Changing a nanobody against a Streptomyces ABM domain-containing protein

The target is an ABM domain-containing protein from Streptomyces: MEEHFVWVTTRRLRPGTLEEFERAWRPATYPQGLLRSYAYWSDDGQEVTGVSFWTSREACDAWRGSEPEAQRRAAMAPYVVEEREGFYRGRELAAPQR

The starting binder is a nanobody, numbered sequentially along its chain: EVQLVESGGGLVQPGGSLTLSCAASGFIMAQGEPAWYRQAPGKKRELVAGIGERYNFAYADSVKGRFTISRDNAKNSVYLQMNSLRAEDTAVYYCAANRVLNANTVRKFYWGQGTLVTVSS

Computed backbone of the complex, before any changes:
């Protein structure tokens, strides 16, 4: 089973800003080395988690330092109170087939 | 408690200049990423200028060559010099800053209350 580099962000949003945040959060381009990404919302819409799988740490770091990402972070900032990030190694687990 | 207090807004004619100031307390500007944002009526708040780590300056395309962000660490303050002002620069300008807290994994975002800049004949 193939292992990937995983970048996780969790952001607490200002109340009532989920729609604005989501528009700022959508990437305009998909970087080289991005395999897949997921977004999760809390039920009240005030906490959002993004999970992205990468071919390597180097590819993720190159994206995190890029101008498109800096622009995306600037667009999100008005809606964010706090953010956390973490870096992991991970793999996808298939659901059991029936 | 972190406070960011803007000053220097006002009414100015097109082509004029204005300097905005933001004084911080409870936050060390030298250790954060300060920025100026603006919000015009009916529009979303947008980045105007920012200072990232390692002196990475960013400016909105609409203000490049006219606006300059700077930081004075001794006064724990950040400034926005606005030259060649246009009617479309009319907005509430907000000082913003963020910093990493507690062992490098949590980042908090702070905002001032805003200062109004009106560019009008």
């Amino acid at each position: 089973m193939e292992e990937h580099f995983v970048w996780v962000t969790t952001r607490r949003l200002r109340p009532g800003t989920l729609e604005e945040f989501e528009r700022a959060w959508r990437p305009a381009t998909y970087p080289q080395g991005l395999l897949r990404s997921y977004a999760y919302w809390s039920d009240d819409g005030q906490e959002v988690t993004g999970v992205s799988f990468w071919t390597s740490r180097e590819a993720c770091d190159a994206w995190r330092g890029s101008e498109p990402e800096a622009q995306r972070r600037a667009a999100m900032a008005p809606y964010v109170v706090e953010e956390r990030e973490g870096f992991y190694r991970g793999r996808e687990l298939a659901a059991p087939q029936r | 408690e972190v406070q960011l207090v803007e000053s220097g807004g006002g009414l100015v004619q097109p082509g004029g200049s204005l300097t905005l100031s933001c004084a911080a307390s409870g936050f060390i500007m030298a250790q954060g990423e300060p920025a100026w944002y603006r919000q015009a009526p009916g529009k979303k708040r947008e980045l105007v200028a920012g200072i990232g780590e390692r002196y990475n300056f960013a400016y909105a395309d609409s203000v490049k060559g006219r606006f300059t962000i700077s930081r004075d660490n001794a006064k724990n303050s950040v400034y926005l010099q606005m030259n060649s002002l246009r009617a479309e620069d009319t907005a509430v300008y907000y000082c913003a800053a963020n910093r990493v807290l507690n062992a490098n994994t949590v980042r908090k975002f702070y905002w001032g209350q805003g200062t109004l800049v009106t560019v009008s004949s």

All structures and shifts in binding here are computed rather than measured.

Trial 1. What's the binding verdict on Arg107Leu in the nanobody?

Result: Unfavorable, with much weaker predicted binding, so the starting design remains the incumbent. Arg107, in CDR3, lies against target Glu83, forming a salt bridge and a hydrogen bond between their backbones. With leucine, the binder cannot be placed reliably, which suggests that the charge pair helps anchor the loop.

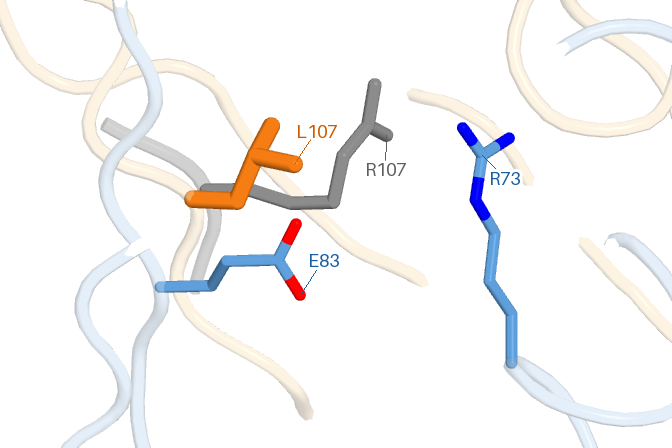
Arg107Leu, with the old side chain gray, the new one orange, and target Arg73 and Glu83 blue. Dashes in these pictures mark polar contacts in a single prediction; some don't hold up in repeat predictions, and the text doesn't count them.

Trial 2. Say we engineer Val106Asp/Arg107Lys/Phe109Val into the binder. Gain, loss, or no real change?

Result: A large predicted loss, with no dependable pose. In the incumbent, Val106 touches target Glu82 and Arg84, Arg107 pairs with target Glu83, and Phe109 covers target Ala77, Val80, Val81 and Glu83. Aspartate may repel Glu82, and valine may be too small to replace the ring, but their effects cannot be separated.

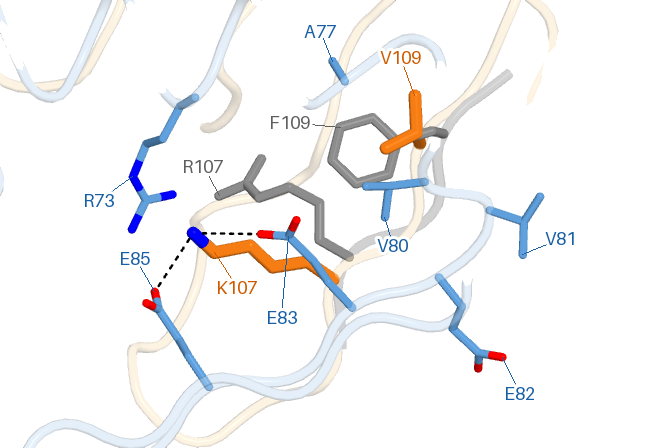
Arg107Lys and Phe109Val near target Ala77, Val80, Val81 and Glu83.

Trial 3. Should Gly52Tyr/Thr105Asn/Phe109Tyr be considered a downgrade from the incumbent?

Result: No, a predicted upgrade, and all three changes carry forward. In CDR2, where glycine has no lasting contact, Tyr52 reaches target Ser66, Glu67 and Ala70 and hydrogen-bonds to the Glu67 backbone. Tyr109 keeps most of the phenylalanine's packing, giving up target Val81 but adding a hydrogen bond to target Glu83. Asn105 loses threonine's backbone bond to target Glu85. Either tyrosine could account for the gain.

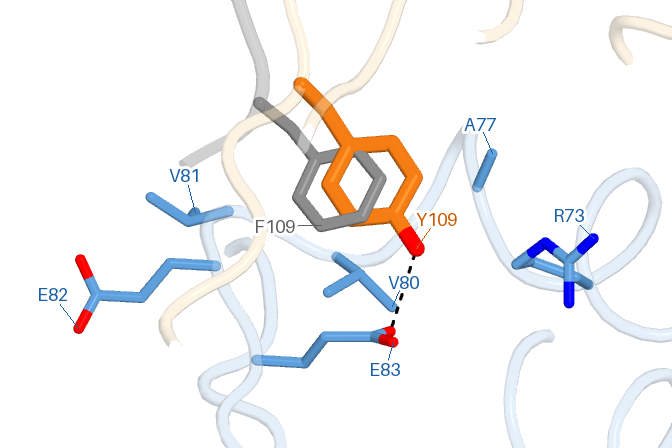
Phe109Tyr near target Ala77, Val80 and Glu83.

Trial 4. Does Asn104Tyr/Lys108His/Tyr109Leu compromise binding?

Result: Yes, predicted binding is severely compromised, and no trustworthy complex emerges. Asn104 only grazes target Arg84, but Lys108 forms a salt bridge with target Glu82 that a mostly neutral histidine is unlikely to keep. Leucine at 109 has neither tyrosine's broad ring nor its hydroxyl, so both losses may contribute.

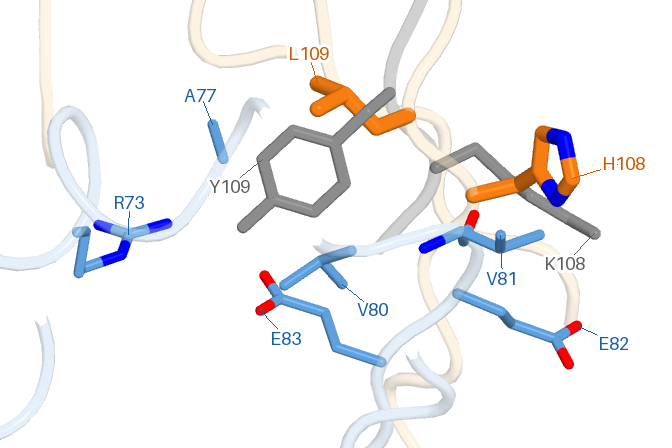
Tyr109Leu and Lys108His near target Val80, Glu82 and Glu83.

Trial 5. What's the verdict on Glu33Trp/Asn105Thr/Arg107Gln?

Result: Unfavorable, with far weaker modelled binding and no settled pose. Threonine merely restores the starting residue. The other changes remove the charges behind two salt bridges, from Glu33 in CDR1 to target Arg73 and from Arg107 to target Glu83, which seems the likelier cause.

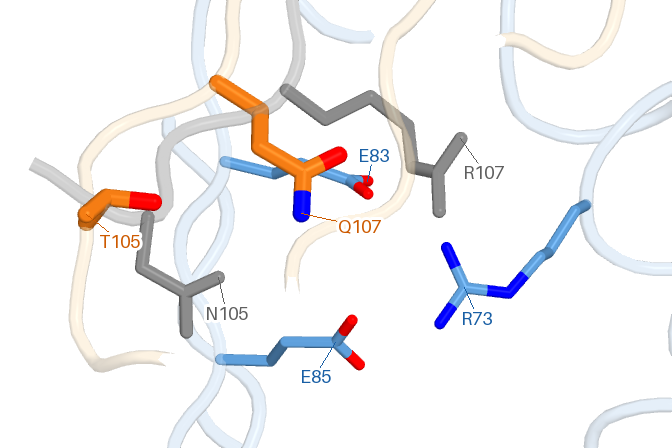
Arg107Gln and Asn105Thr near target Arg73, Glu83 and Glu85.

Trial 6. Suppose we build in Glu33Trp/Asn104Tyr/Asn105Arg. Gain, loss, or neither?

Result: A predicted loss. Trp33 rests against target Arg73 but cannot form glutamate's salt bridge, and Tyr104 only brushes target Glu85. Arg105 gains a salt bridge and a backbone bond with that glutamate and touches target Phe87, yet sits near the positive target Arg64. That repulsion and the lost bridge may outweigh the new contacts.

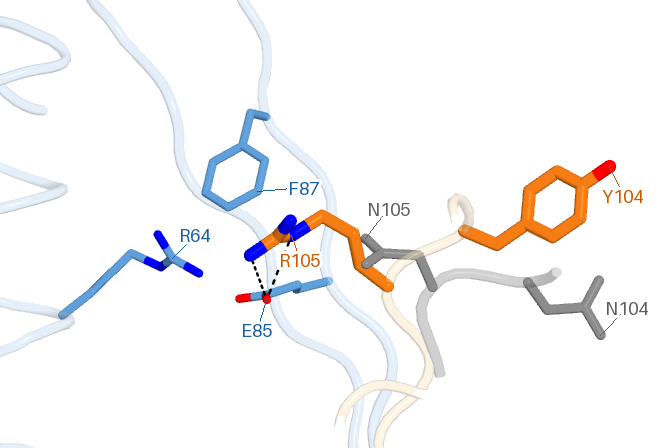
Asn105Arg and Asn104Tyr near target Arg64, Glu85 and Phe87.

Trial 7. Would you call Glu33Ile/Glu53Pro/Phe57Leu a downgrade?

Result: Yes, a computed downgrade. None of the new residues holds a contact with the target. The bridge from Glu33 to target Arg73 disappears, as does the contact of Glu53 with target Gly65. Tyr52 also leaves target Ser66 and Glu67, perhaps because the neighboring proline reshapes CDR2.

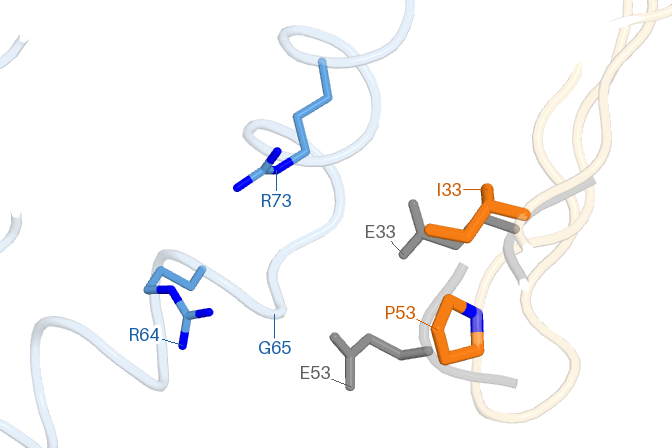
Glu53Pro and Glu33Ile near target Arg64, Gly65 and Arg73.

Trial 8. Tell me, does Glu33Trp/Val106Arg/Arg107Lys compromise binding?

Result: Yes, binding is expected to weaken. Arg106 gains a salt bridge to target Glu82, but Trp33 gives up the one to target Arg73. Lys107 keeps the backbone bond to target Glu83 while losing arginine's packing and salt bridge there. Positive charge alone seems insufficient at 107, where arginine's reach and forked tip may matter.

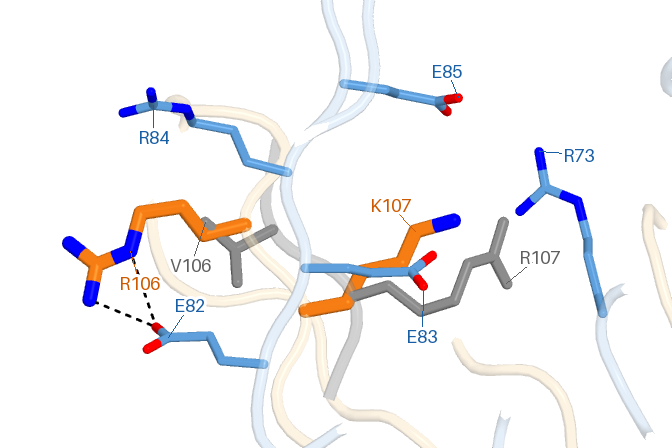
Arg107Lys and Val106Arg near target Glu82, Glu83 and Arg84.

Trial 9. What's the binding verdict on Glu53Tyr/Asn104Tyr/Asn105Glu?

Result: Unfavorable, with weaker predicted binding. Tyr53 adds packing and a hydrogen bond to target Arg64, while residues 104 and 105 still only skim the target. Meanwhile Tyr52 loses its contact with target Ser66 and its bond to target Glu67, and framework Lys44 loses a salt bridge to target Glu20. The additions apparently fail to cover these costs.

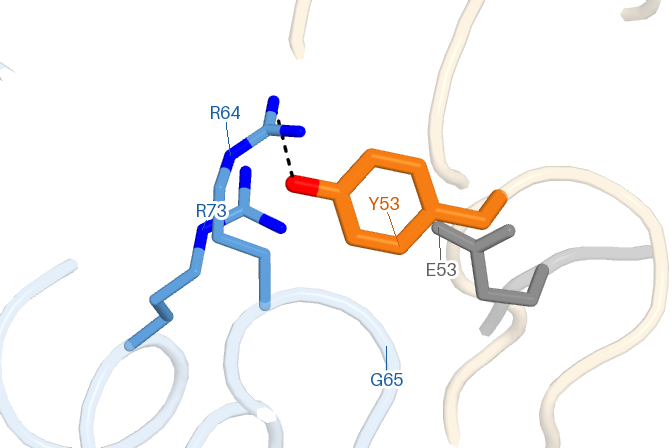
Glu53Tyr near target Arg64, Gly65 and Arg73.

Trial 10. Say we introduce Tyr52Arg/Glu53Met/Tyr59Arg, all in CDR2. Gain, loss, or no real change?

Result: A modelled loss. Arg52 still touches target Ala70 and bonds to the backbone of target Arg64, but it brings positive charge close to target Arg73. Met53 and Arg59 lose their predecessors' contacts with target Gly65 and Gln71, respectively. Repulsion and reduced contact are both plausible causes.

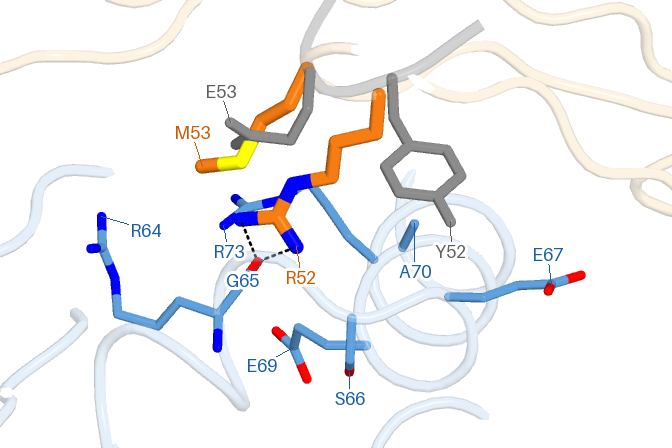
Tyr52Arg and Glu53Met near target Arg64, Gly65, Ala70 and Arg73.

Trial 11. Is Asn105Val/Arg107Asn/Tyr109Val a step down from the incumbent?

Result: Yes, a steep predicted step down, leaving the binder's placement uncertain. Asn105 has little contact to lose. Asparagine at 107, however, is short and neutral and cannot form a salt bridge with target Glu83, and valine at 109 probably covers less of target Ala77 and Val80 than a ring does.

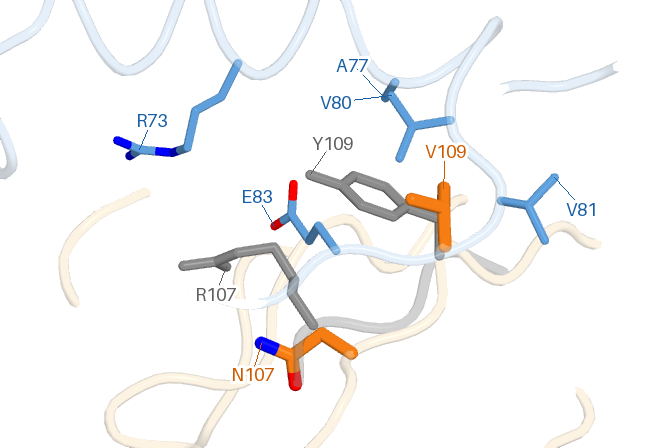
Tyr109Val and Arg107Asn near target Ala77, Val80 and Glu83.

Trial 12. Does binding suffer with Tyr52Leu/Asn105Asp/Tyr109Gly?

Result: Yes, predicted binding suffers greatly, and no reliable pose is found. Glycine leaves no side chain for the patch around target Val80, leucine replaces the ring lying along target Ser66, Glu67 and Ala70, and aspartate adds negative charge near target Glu83 and Glu85. Any of these could contribute.

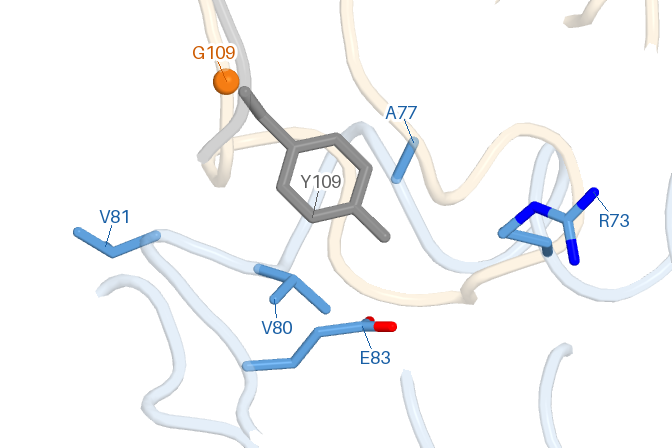
Tyr109Gly, laid onto the earlier design's pose, near target Ala77, Val80 and Glu83.

Trial 13. What's the verdict on Arg99Val?

Result: Favorable, with much stronger predicted binding, and this design becomes the incumbent. Neither residue at this CDR3 position keeps contact with the target, so direct contacts do not explain the gain. Elsewhere, Arg54 settles against target Arg64 despite their like charges, and Tyr55 hydrogen-bonds to target Glu67, while Tyr52 releases target Ser66 and Glu67 and Lys44 loses its salt bridge. Valine may act indirectly, by altering how the loops sit.

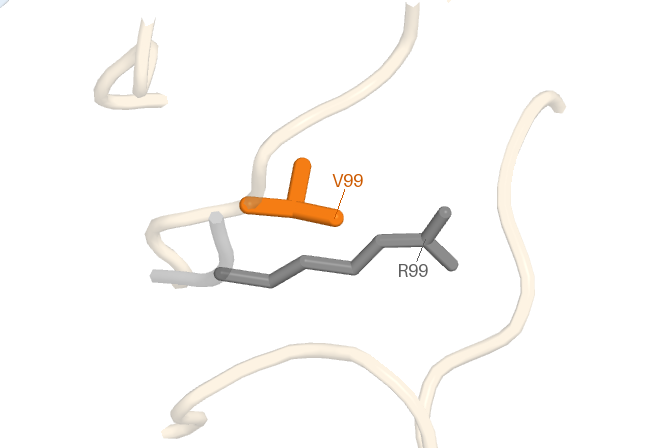
Arg99Val, with no target residue close enough to be drawn.

Trial 14. Suppose the binder takes on Glu33Ile/Tyr52Gly/Arg54Asp. Gain, loss, or neither?

Result: A large computed loss. In the incumbent, Glu33 pairs with target Arg73, Tyr52 rests on target Ala70, and Arg54 touches target Arg64 and forms a salt bridge with target Asp61. All these contacts vanish, and Tyr55 lets go of target Glu67. The grip on the target's helical surface seems to loosen broadly.

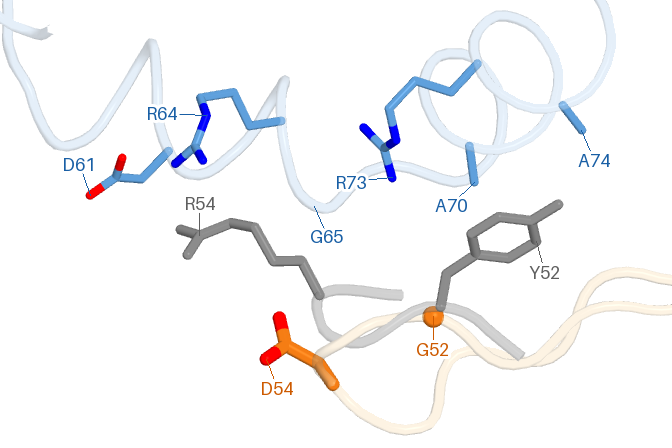
Arg54Asp and Tyr52Gly near target Asp61, Arg64 and Ala70.

Trial 15. Should we count Tyr52Gly/Asn98Val/Val106Ile as a downgrade?

Result: Yes, a major predicted downgrade. Gly52 gives up target Ala70, Val98 loses a faint contact with target Arg73, and Ile106 keeps target Glu82 but not Arg84. Although unchanged, Glu33 and Arg54 lose their hold on target Arg73 and Arg64. Removal of the Tyr52 ring, shared with the previous trial, is a plausible cause but is not isolated.

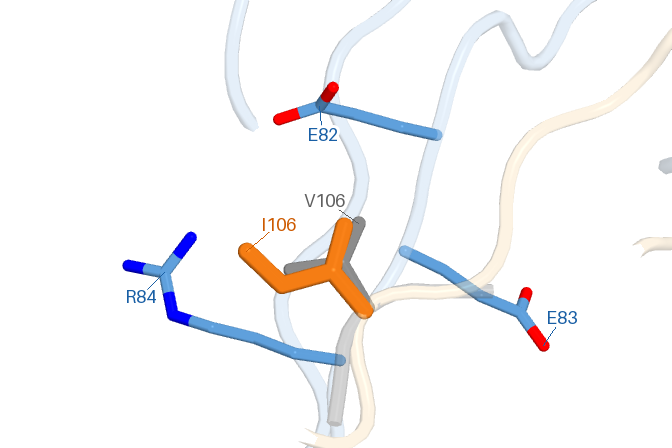
Val106Ile near target Glu82, Glu83 and Arg84.

Trial 16. Tell me, does Lys108Arg compromise binding?

Result: Yes, modelled binding is far weaker. Locally the change looks helpful, since arginine keeps lysine's packing against target Glu82 and adds a salt bridge that the incumbent now lacks. But CDR2 shifts, gaining contacts with target Gly65 and Ser66 while Arg54 leaves target Arg64 and Tyr55 loses its bond to target Glu67. Those distant losses may matter, though they do not clearly explain so large a drop.

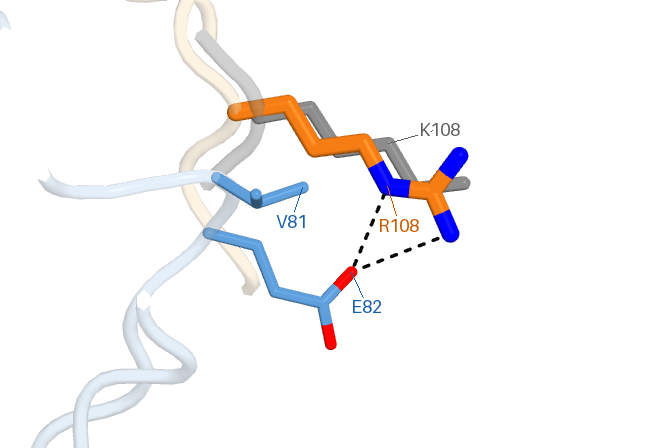
Lys108Arg near target Val81 and Glu82.

Trial 17. What's the binding verdict on Phe57Leu?

Result: Indifferent, with no real change in predicted binding, so the incumbent keeps Phe57. Neither side chain at this CDR2 position maintains a target contact. This hints that the loss in trial 7 comes from the other two changes, although the incumbent differs.

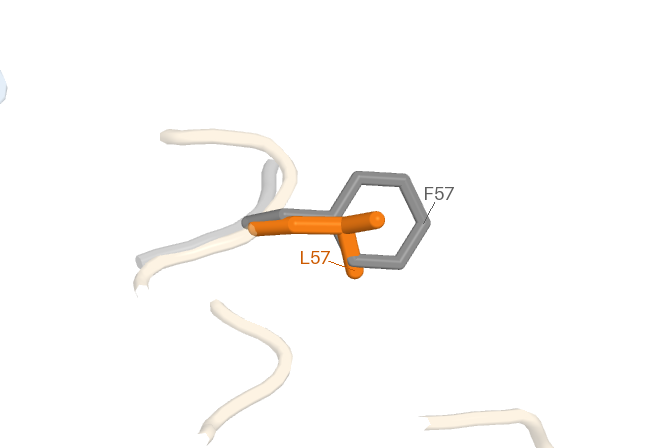
Phe57Leu, with no target residue near enough to be shown.

Trial 18. Say we engineer in Pro34Val/Ala58Leu/Val106Ile. Gain, loss, or no real change?

Result: A predicted gain, and all three changes are kept. Where Ala58 only grazes target Gln71, the larger Leu58 lies across target Glu67, Ala70 and Gln71. Position 34 stays out of contact, and Ile106 again keeps only target Glu82. Tyr52 also reaches target Ala74, and Tyr109 hydrogen-bonds to target Arg73. Leucine's added packing is an attractive explanation, but no variant tests it alone.

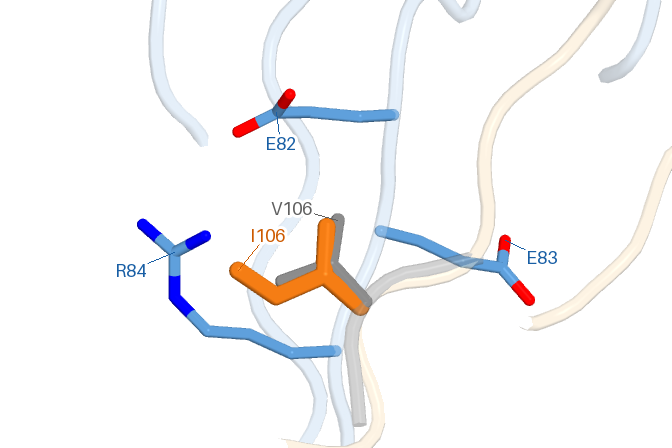
Val106Ile beside target Glu82, Glu83 and Arg84.

The best design overall carries Pro34Val/Gly52Tyr/Ala58Leu/Arg99Val/Thr105Asn/Val106Ile/Phe109Tyr. It is predicted to bind far better than the start, through a confidently modelled interface.

Its sequence is: EVQLVESGGGLVQPGGSLTLSCAASGFIMAQGEVAWYRQAPGKKRELVAGIYERYNFLYADSVKGRFTISRDNAKNSVYLQMNSLRAEDTAVYYCAANVVLNANNIRKYYWGQGTLVTVSS

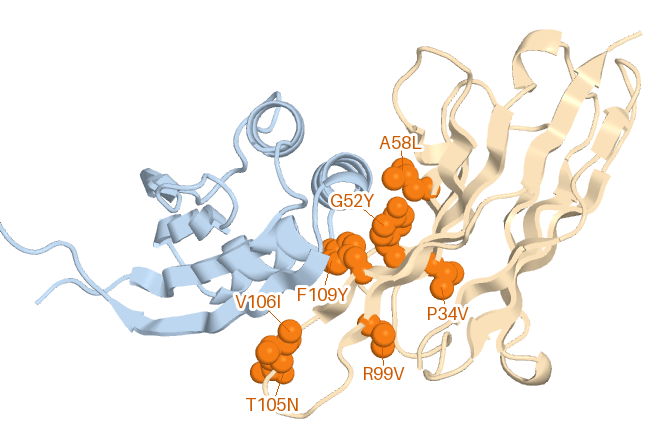
The whole final complex, with the target pale blue, the binder pale orange, and side chains that differ from the start as orange spheres.

So what does this target want from a binder? Along the target strand from Val81 to Glu85, the predictions favor a CDR3 that pairs backbone to backbone. They favor arginine at binder position 107, for its salt bridge to target Glu83, and an aromatic ring at 109 over target Ala77 and Val80, with tyrosine also offering hydrogen bonds. Valine or isoleucine at 106 fits against target Glu82.

On the target's helical surface, the favored designs pair Glu33 with target Arg73, lay Tyr52, Tyr55 and Leu58 around target Ala70, and rest Arg54 against target Arg64. Framework Tyr37, Leu47 and Trp111, never varied, cover target Ala74, Ala77 and Pro78. Away from direct contact, valine is strongly preferred to arginine at binder position 99.

The predictions argue against replacing the binder's Arg107, swapping Lys108 for arginine, removing the rings at 52 and 109, or losing the charge at 33. The first two warnings rest on single changes, while the others are inferred from changes made in combination.